# Review of nanobody edits against the *Venatoribacter cucullus* helicase

Target, a helicase from *Venatoribacter cucullus*: MKFPLLLWALSLLMKKAARNNPDFRKQLEGKDFAFQLQTADGGIVRQFVVANNSIRSKRKAHSNPAFTISFKNADTGLRILTSKDKNAFMRAIQEKDIAISGDLSLVMWFQSVSKYLKPSKKK
Starting binder, a nanobody numbered sequentially from its first residue: EVQLQASGGGFVQPGGSLRLSCAASGYTLSSLNVGWFRQAPGKEREFVSAINVFPDDRTYYADSVKGRFTISRDNSKNTVYLQMNSLRAEDTATYYCAPVNIYARRITAESVKYWGQGTQVTVSS

Predicted structure:
Amino acid sequence: MKFPLLLWALSLLMKKAARNNPDFRKQLEGKDFAFQLQTADGGIVRQFVVANNSIRSKRKAHSNPAFTISFKNADTGLRILTSKDKNAFMRAIQEKDIAISGDLSLVMWFQSVSKYLKPSKKK
Amino acid sequence: EVQLQASGGGFVQPGGSLRLSCAASGYTLSSLNVGWFRQAPGKEREFVSAINVFPDDRTYYADSVKGRFTISRDNSKNTVYLQMNSLRAEDTATYYCAPVNIYARRITAESVKYWGQGTQVTVSS
């Protein structure tokens, strides 16, 4: 799976969770901000807008994101965002696989809601 | 609610030098874009300098400090520094470090949600 496609799929998973998961909807209450995920060179970027208990997303940099997560490269982004290890994001911070700009509390919010954004395999 | 703590301020004569330090407890600064800000008495908090993570610790400076101040990062000590040379009376201020939003249109103090403890720099004869 290529990184731009993964970011698009993430936007769909967030929109689905916002419609169908009460616990995720609780995490959206009162939120009004944008964020973006990108590669460090800026070659791949996607914005996400959290507002009105919903998610909007475009394959475009946002003019004023509350935070930006920059992955060292596309392969690093794929590995981190598809990892089943719940500590992968914090380890990526420690190992300089990502760079964070902006509001750290909202970055931690994003990490905390990632559990709602994976396809279920309950069988 | 990560708060970065500034230290290393003091009294210095015009033309003198100081090095400020920025530290965080419980967070690794090596993956964080960090900025220095200052607030002089009666003025609003203003941007001084920032250091990026990617690429290669790219640095940014306010025009008023270019050529005199140098921001740097030492990941082995989990610390960001501001080396201030050729200090002037107008550099007198409380200095703060904070996570910085380099992808906003302008790097301003208004984008900083939480401030840690600052350190006083006083440049006087």

Every structure and every outcome below is a computed prediction from a modelled interface, not a measurement.

1. The first mutant carries p.Phe54Leu/p.Lys113Tyr, in CDR2 and CDR3. Against the starting design it is predicted to be severely damaging, so the start remains the best design so far. Binder Phe54 lies against target Ala40, Ser70, Lys72, Lys96, Asp97, Ile98 and Ala99; Leu54 keeps only Ala40, Lys72, Ile98 and Ala99. Nearby Val53 also loses Lys96. Tyr113 settles on target Asp103, where Lys113 had only slight contact. The smaller, non-aromatic leucine probably covers this patch less well, but the pair does not show which edit does the harm.

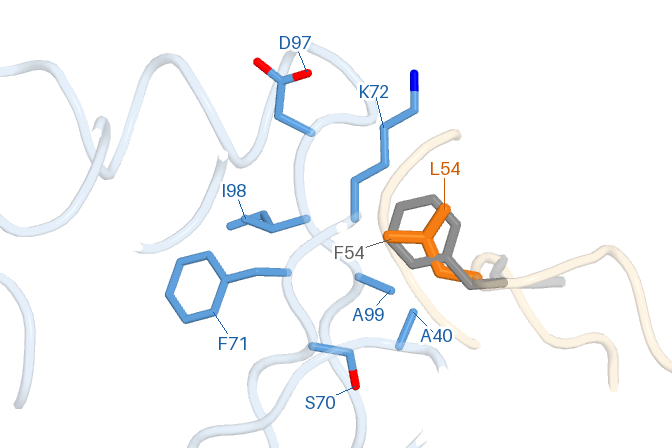
Close-up of p.Phe54Leu, old side chain gray and new one orange, with target residues Ala40, Ser70, Phe71, Lys72, Asp97, Ile98 and Ala99 in blue. Here and below, any dashes link polar atoms that lie close in one sampled model; the text follows the consensus of the predictions, so the two can differ.

2. Next comes p.Ser31His/p.Asn101Gln, one edit in CDR1 and one in CDR3. This mutant is predicted to be severely damaging, and the start is kept. In the start, the Ser31 side chain hydrogen-bonds to the backbone of target Ile93 and Ile98, while its own backbone pairs with that of Ile100. The Asn101 side chain bonds to the backbone of Pro65, and the residue touches Gly102. The model cannot place the mutant reliably, so its new contacts are unknown. Both replacements are larger, which may be hard to fit at positions this closely engaged.

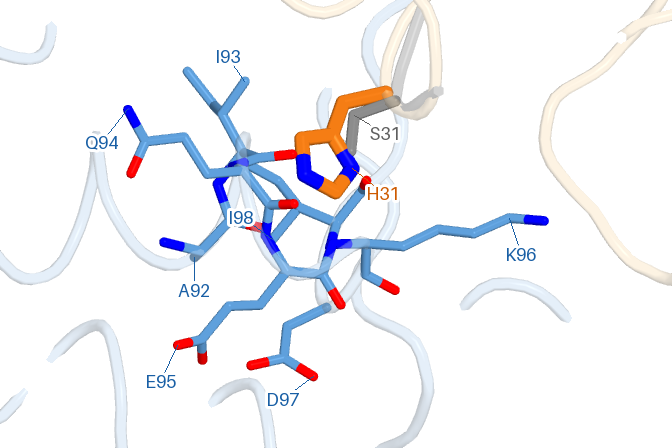
Close-up of p.Ser31His, laid onto the earlier design's pose, with target residues Ala92, Ile93, Gln94, Glu95, Lys96, Asp97 and Ile98.

3. The p.Ser31Arg/p.Phe54Tyr mutant changes CDR1 and CDR2 together. It too is predicted to be severely damaging relative to the start, which stays in place. Again there is no dependable pose to read. At stake are the hydrogen bonds of Ser31 to Ile93 and Ile98 and the broad contact of Phe54 around Ala40, Lys72 and Ala99. Arginine is much bulkier than serine and brings a positive charge close to target Lys96, a plausible source of strain, though the tyrosine may share the blame.

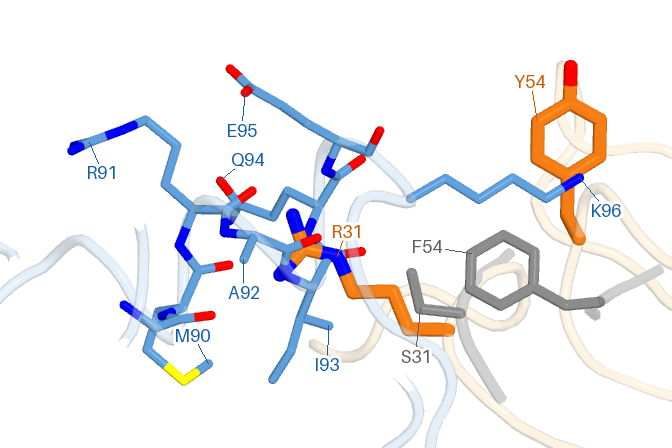
Close-up of p.Ser31Arg and p.Phe54Tyr, laid onto the earlier design's pose, with target residues Phe89, Met90, Arg91, Ala92, Ile93, Gln94, Glu95 and Lys96.

4. Here p.Ser31Tyr in CDR1 is combined with p.Tyr103Thr in CDR3. The prediction is once more severely damaging, and the best design so far does not change. Tyr103 hydrogen-bonds to target Gln38 and rests on Gln38, Pro65, Thr68 and Ser101. Threonine is far smaller and has no ring, so it would be expected to cover less of that surface. With the mutant's pose uncertain and Ser31 replaced as well, the two effects cannot be separated here.

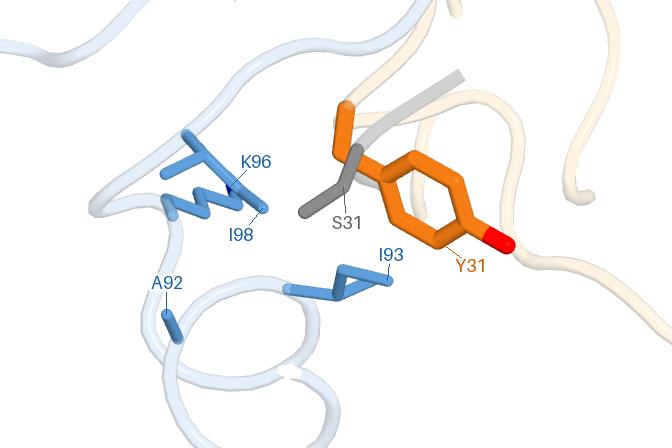
Close-up of p.Ser31Tyr with target residues Ala92, Ile93, Lys96 and Ile98.

5. The p.Asn33Tyr/p.Tyr103Ile mutant alters CDR1 and CDR3. Compared with the start, it is predicted to be severely damaging and is dropped. Asn33 pairs backbone to backbone with target Ile100 and touches Ser101; Tyr103 bonds to Gln38 and covers Pro65 and Thr68. Isoleucine cannot form a side-chain hydrogen bond, so the one to Gln38 should be lost. No trustworthy pose shows what Tyr33 does, and either edit could be responsible.

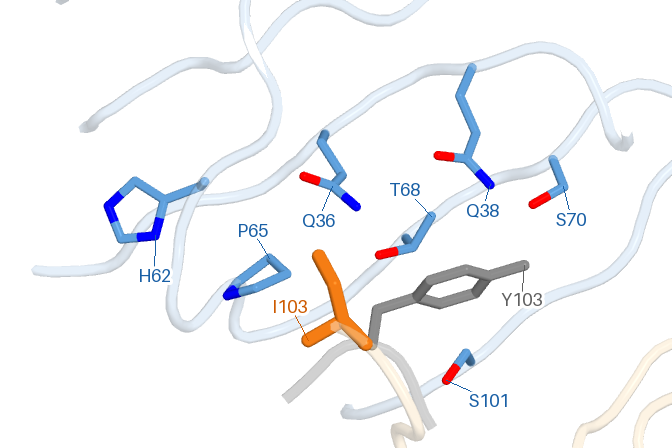
Close-up of p.Tyr103Ile, laid onto the earlier design's pose, with target residues Gln36, Gln38, His62, Pro65, Thr68, Ser70 and Ser101.

6. Two small edits follow, p.Val53Ile in CDR2 and p.Ala104Ser in CDR3. Together they are predicted to be severely damaging, so the start is still the reference. Val53 sits on target Lys96 and Ala99, while Ala104 only grazes Ser63 and Asn64. The model offers no reliable arrangement for the mutant, and the known contacts do not explain so large a loss from such modest changes.

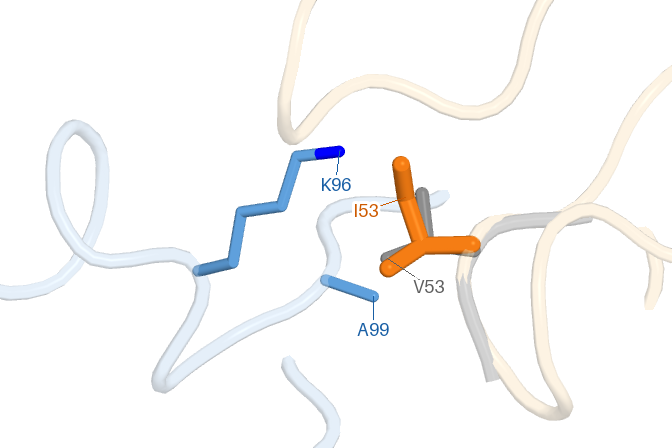
Close-up of p.Val53Ile with target residues Lys96 and Ala99.

7. Now p.Ser31Tyr is made alone. By itself it is predicted to be severely damaging, and the start is retained. This isolates the CDR1 edit seen earlier beside p.Tyr103Thr: it is enough to cause a large loss without any other change. Ser31 bonds through its side chain to the backbone of Ile93 and Ile98 and also lies against Ile93. Tyrosine keeps a hydroxyl but adds a large ring, so size is the likelier problem, although no confident pose confirms it.

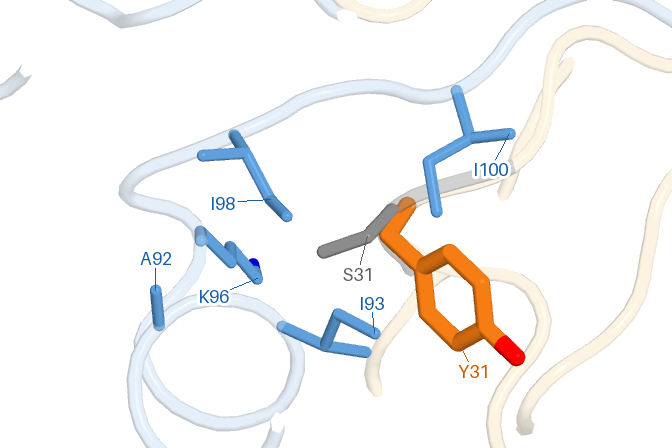
Close-up of p.Ser31Tyr with target residues Ala92, Ile93, Lys96, Ile98 and Ile100.

8. Two neighbouring CDR1 residues change in p.Leu32Val/p.Asn33Asp. The mutant is predicted to be advantageous over the start and becomes the best design so far, carrying both edits forward. Val32 keeps its contact with target Leu104 but gives up Ile100. Asp33 retains the backbone pairing with Ile100 and the contact with Ser101, and adds a hydrogen bond to Ser101. Elsewhere, binder Lys113 gains a hydrogen bond to Ser105. The new polar contact at Ser101 may help, but the pair leaves the credit unassigned.

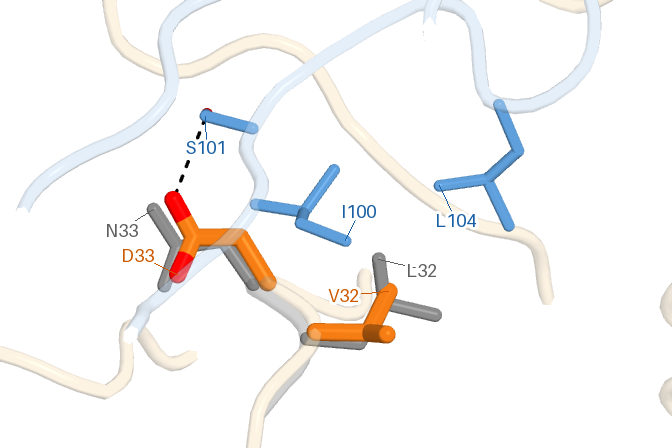
Close-up of p.Leu32Val and p.Asn33Asp with target residues Ile100, Ser101 and Leu104.

9. On that background, p.Lys113Ser is made alone in CDR3. It is predicted to be advantageous and is carried forward with Val32 and Asp33. Lys113 forms a salt bridge with target Asp103 and a hydrogen bond to Ser105; Ser113 gives up both but hydrogen-bonds to Asp103 and still touches it. Meanwhile Tyr27 reaches Ile100 and Met108, and the Ser30 side chain bonds to the backbone of Ile93. The local exchange does not explain the gain, which may owe something to these shifts in CDR1.

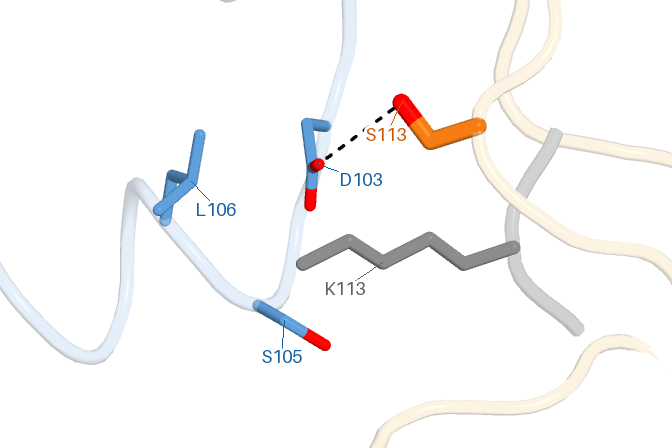
Close-up of p.Lys113Ser with target residues Asp103, Ser105 and Leu106.

10. The p.Asn101Ile mutant tests CDR3 with a single edit. It is predicted to be severely damaging, leaving the Val32, Asp33 and Ser113 design in front. Asn101 now bonds through its side chain to the backbone of both Pro65 and Ala66 and touches Gly102, whereas Ile101 holds no steady contact with the target. Binder Val100 also loses its backbone hydrogen bond to Ser101. A greasy side chain cannot replace the polar one's hydrogen bonds, which is the probable cause.

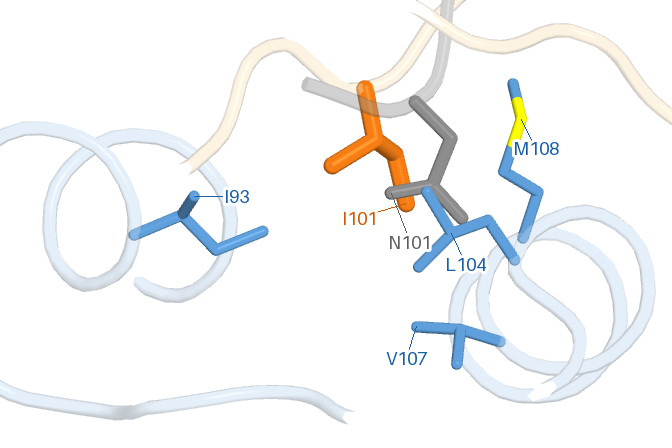
Close-up of p.Asn101Ile, with the old binder laid onto the new pose, and target residues Ile93, Leu104, Val107 and Met108.

11. In CDR1, p.Ser30Gln is tried alone. It is predicted to be tolerated, with about the same result as the best design so far, which is kept. Ser30 bonds to the backbone of target Ile93; Gln30 loses that bond and lies against Gln94 instead. One modest contact seems to stand in for another, suggesting that this position is not tightly constrained.

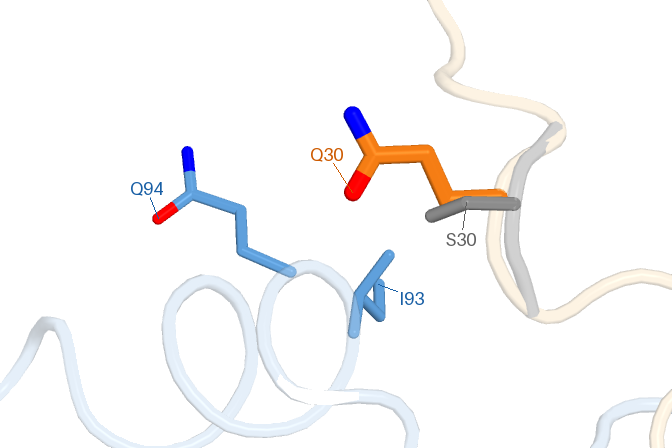
Close-up of p.Ser30Gln with target residues Ile93 and Gln94.

12. The single CDR2 edit p.Phe54Trp comes next. It is predicted to be damaging, though less drastically than the severe cases, and is not kept. Trp54 still covers Ala40, Ser70, Lys72 and Ala99 and gains Lys96, but it loses Ile98. Further off, Ser30 loses its bond to Ile93, Ser31 its contact with Ile98, and Ser113 its packing on Asp103. The larger ring system may push the binder slightly out of place.

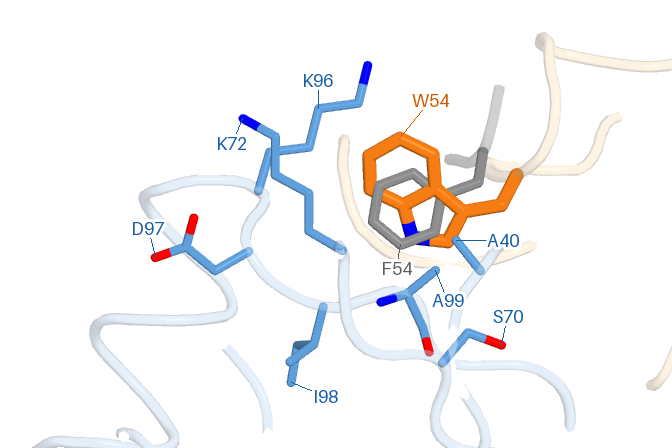
Close-up of p.Phe54Trp with target residues Ala40, Ser70, Lys72, Lys96, Asp97, Ile98 and Ala99.

13. The p.Ser30Ile/p.Val32Leu mutant changes two CDR1 positions, the second returning to the starting residue. It is predicted to be advantageous and becomes the best design so far, with Ile30, Leu32, Asp33 and Ser113. Ile30 exchanges the bond to Ile93 for contact with Lys96, which Val53 and Phe54 now touch too. Leu32 covers Ile100 as well as Leu104. Tyr27 gives up Ile100 and Met108, and Ser31 gives up Ile98. Added nonpolar surface is a reasonable explanation, but the edits are not separated.

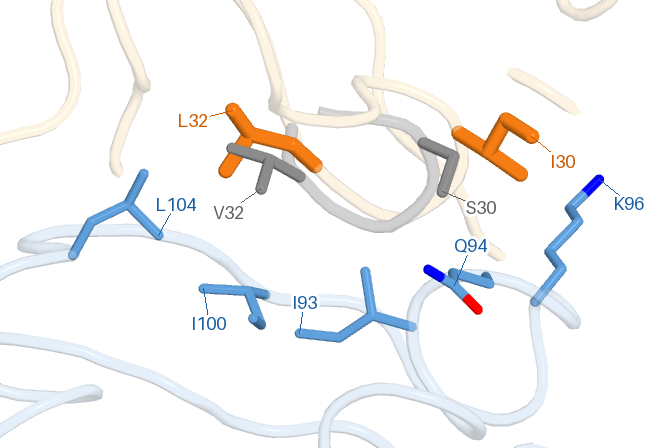
Close-up of p.Ser30Ile and p.Val32Leu with target residues Ile93, Gln94, Lys96, Ile100 and Leu104.

14. The p.Asp33Asn/p.Ala104Ser mutant restores the starting residue at 33 and alters CDR3. It is predicted to be severely damaging, so Asp33 and Ala104 stay. Asn33 keeps its hydrogen bonds to Ile100 and Ser101 but loses its packing on Ser101, while Ser104 makes no lasting contact. Thr28 drops Gln94, and both Val53 and Phe54 drop Lys96. Binder Asp57 gains a salt bridge with Lys96, yet Arg73 brings a like charge near it. These changes do not clearly account for the size of the loss.

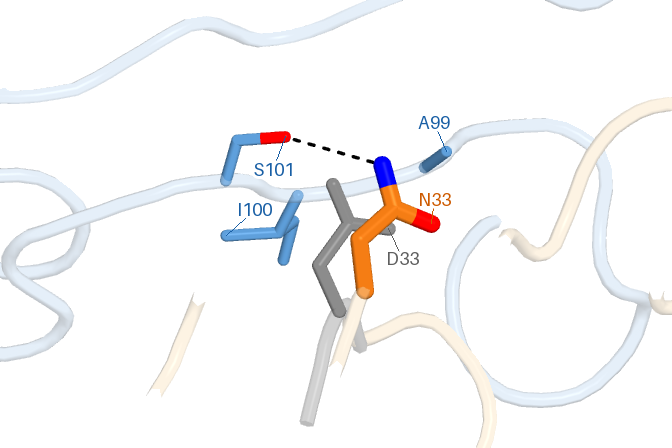
Close-up of p.Asp33Asn with target residues Ala99, Ile100 and Ser101.

15. Adjacent CDR3 residues change in p.Asn101Arg/p.Ile102Phe. The mutant is predicted to be severely damaging, and the best design so far stands. Arg101 still bonds to the backbone of Pro65 but no longer to that of Ala66. Phe102 loses the backbone hydrogen bond that Ile102 makes to Ser101, and so does neighbouring Val100. Two bulkier side chains may force this stretch of the loop away from the target, though neither can be blamed alone.

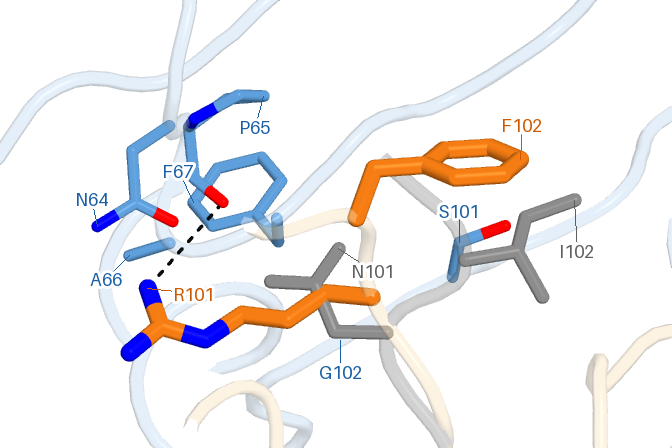
Close-up of p.Asn101Arg and p.Ile102Phe with target residues Asn64, Pro65, Ala66, Phe67, Ser101 and Gly102.

The overall best is the design from mutant 13. It differs from the start by p.Ser30Ile/p.Asn33Asp/p.Lys113Ser, and its predicted advantage over the start is large.

Best design: EVQLQASGGGFVQPGGSLRLSCAASGYTLISLDVGWFRQAPGKEREFVSAINVFPDDRTYYADSVKGRFTISRDNSKNTVYLQMNSLRAEDTATYYCAPVNIYARRITAESVSYWGQGTQVTVSS

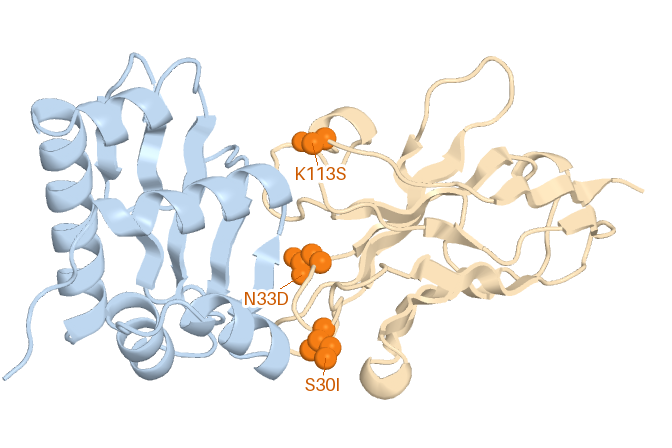
The whole complex, target pale blue and binder pale orange, with the side chains that differ from the start shown as orange spheres.

What this target wants, as far as the predictions show, is a close-fitting CDR1, an aromatic anchor in CDR2 and a polar, well-placed CDR3. At 31 they favor a small serine that bonds to the backbone of Ile93 and Ile98; tyrosine alone is severely damaging, and histidine and arginine appear only in failed pairs. Position 30 is more forgiving: glutamine is tolerated, and isoleucine belongs to an advantageous pair. At 32, leucine and valine each appear in an advantageous pair, so a medium-sized nonpolar residue facing Leu104 seems suitable. Aspartate at 33, beside Ser101, is favored, but never tested alone.

In CDR2, phenylalanine at 54 is the best choice seen for the patch around Ala40, Lys72 and Ala99. Tryptophan alone is damaging, while leucine and tyrosine fail in company. Valine at 53 is the safer choice, although isoleucine was tried only alongside another edit.

In CDR3, asparagine at 101 is the clearest requirement, since it bonds to the backbone of Pro65 and Ala66 and isoleucine alone is severely damaging. Keeping Ile102, Tyr103 and Ala104 is prudent, but the evidence for each comes from paired edits. At 113, a small polar serine near Asp103 is predicted to beat lysine, even at the cost of a salt bridge. Above all, the predictions advise against bulk at 31 and against losing the polar side chain at 101.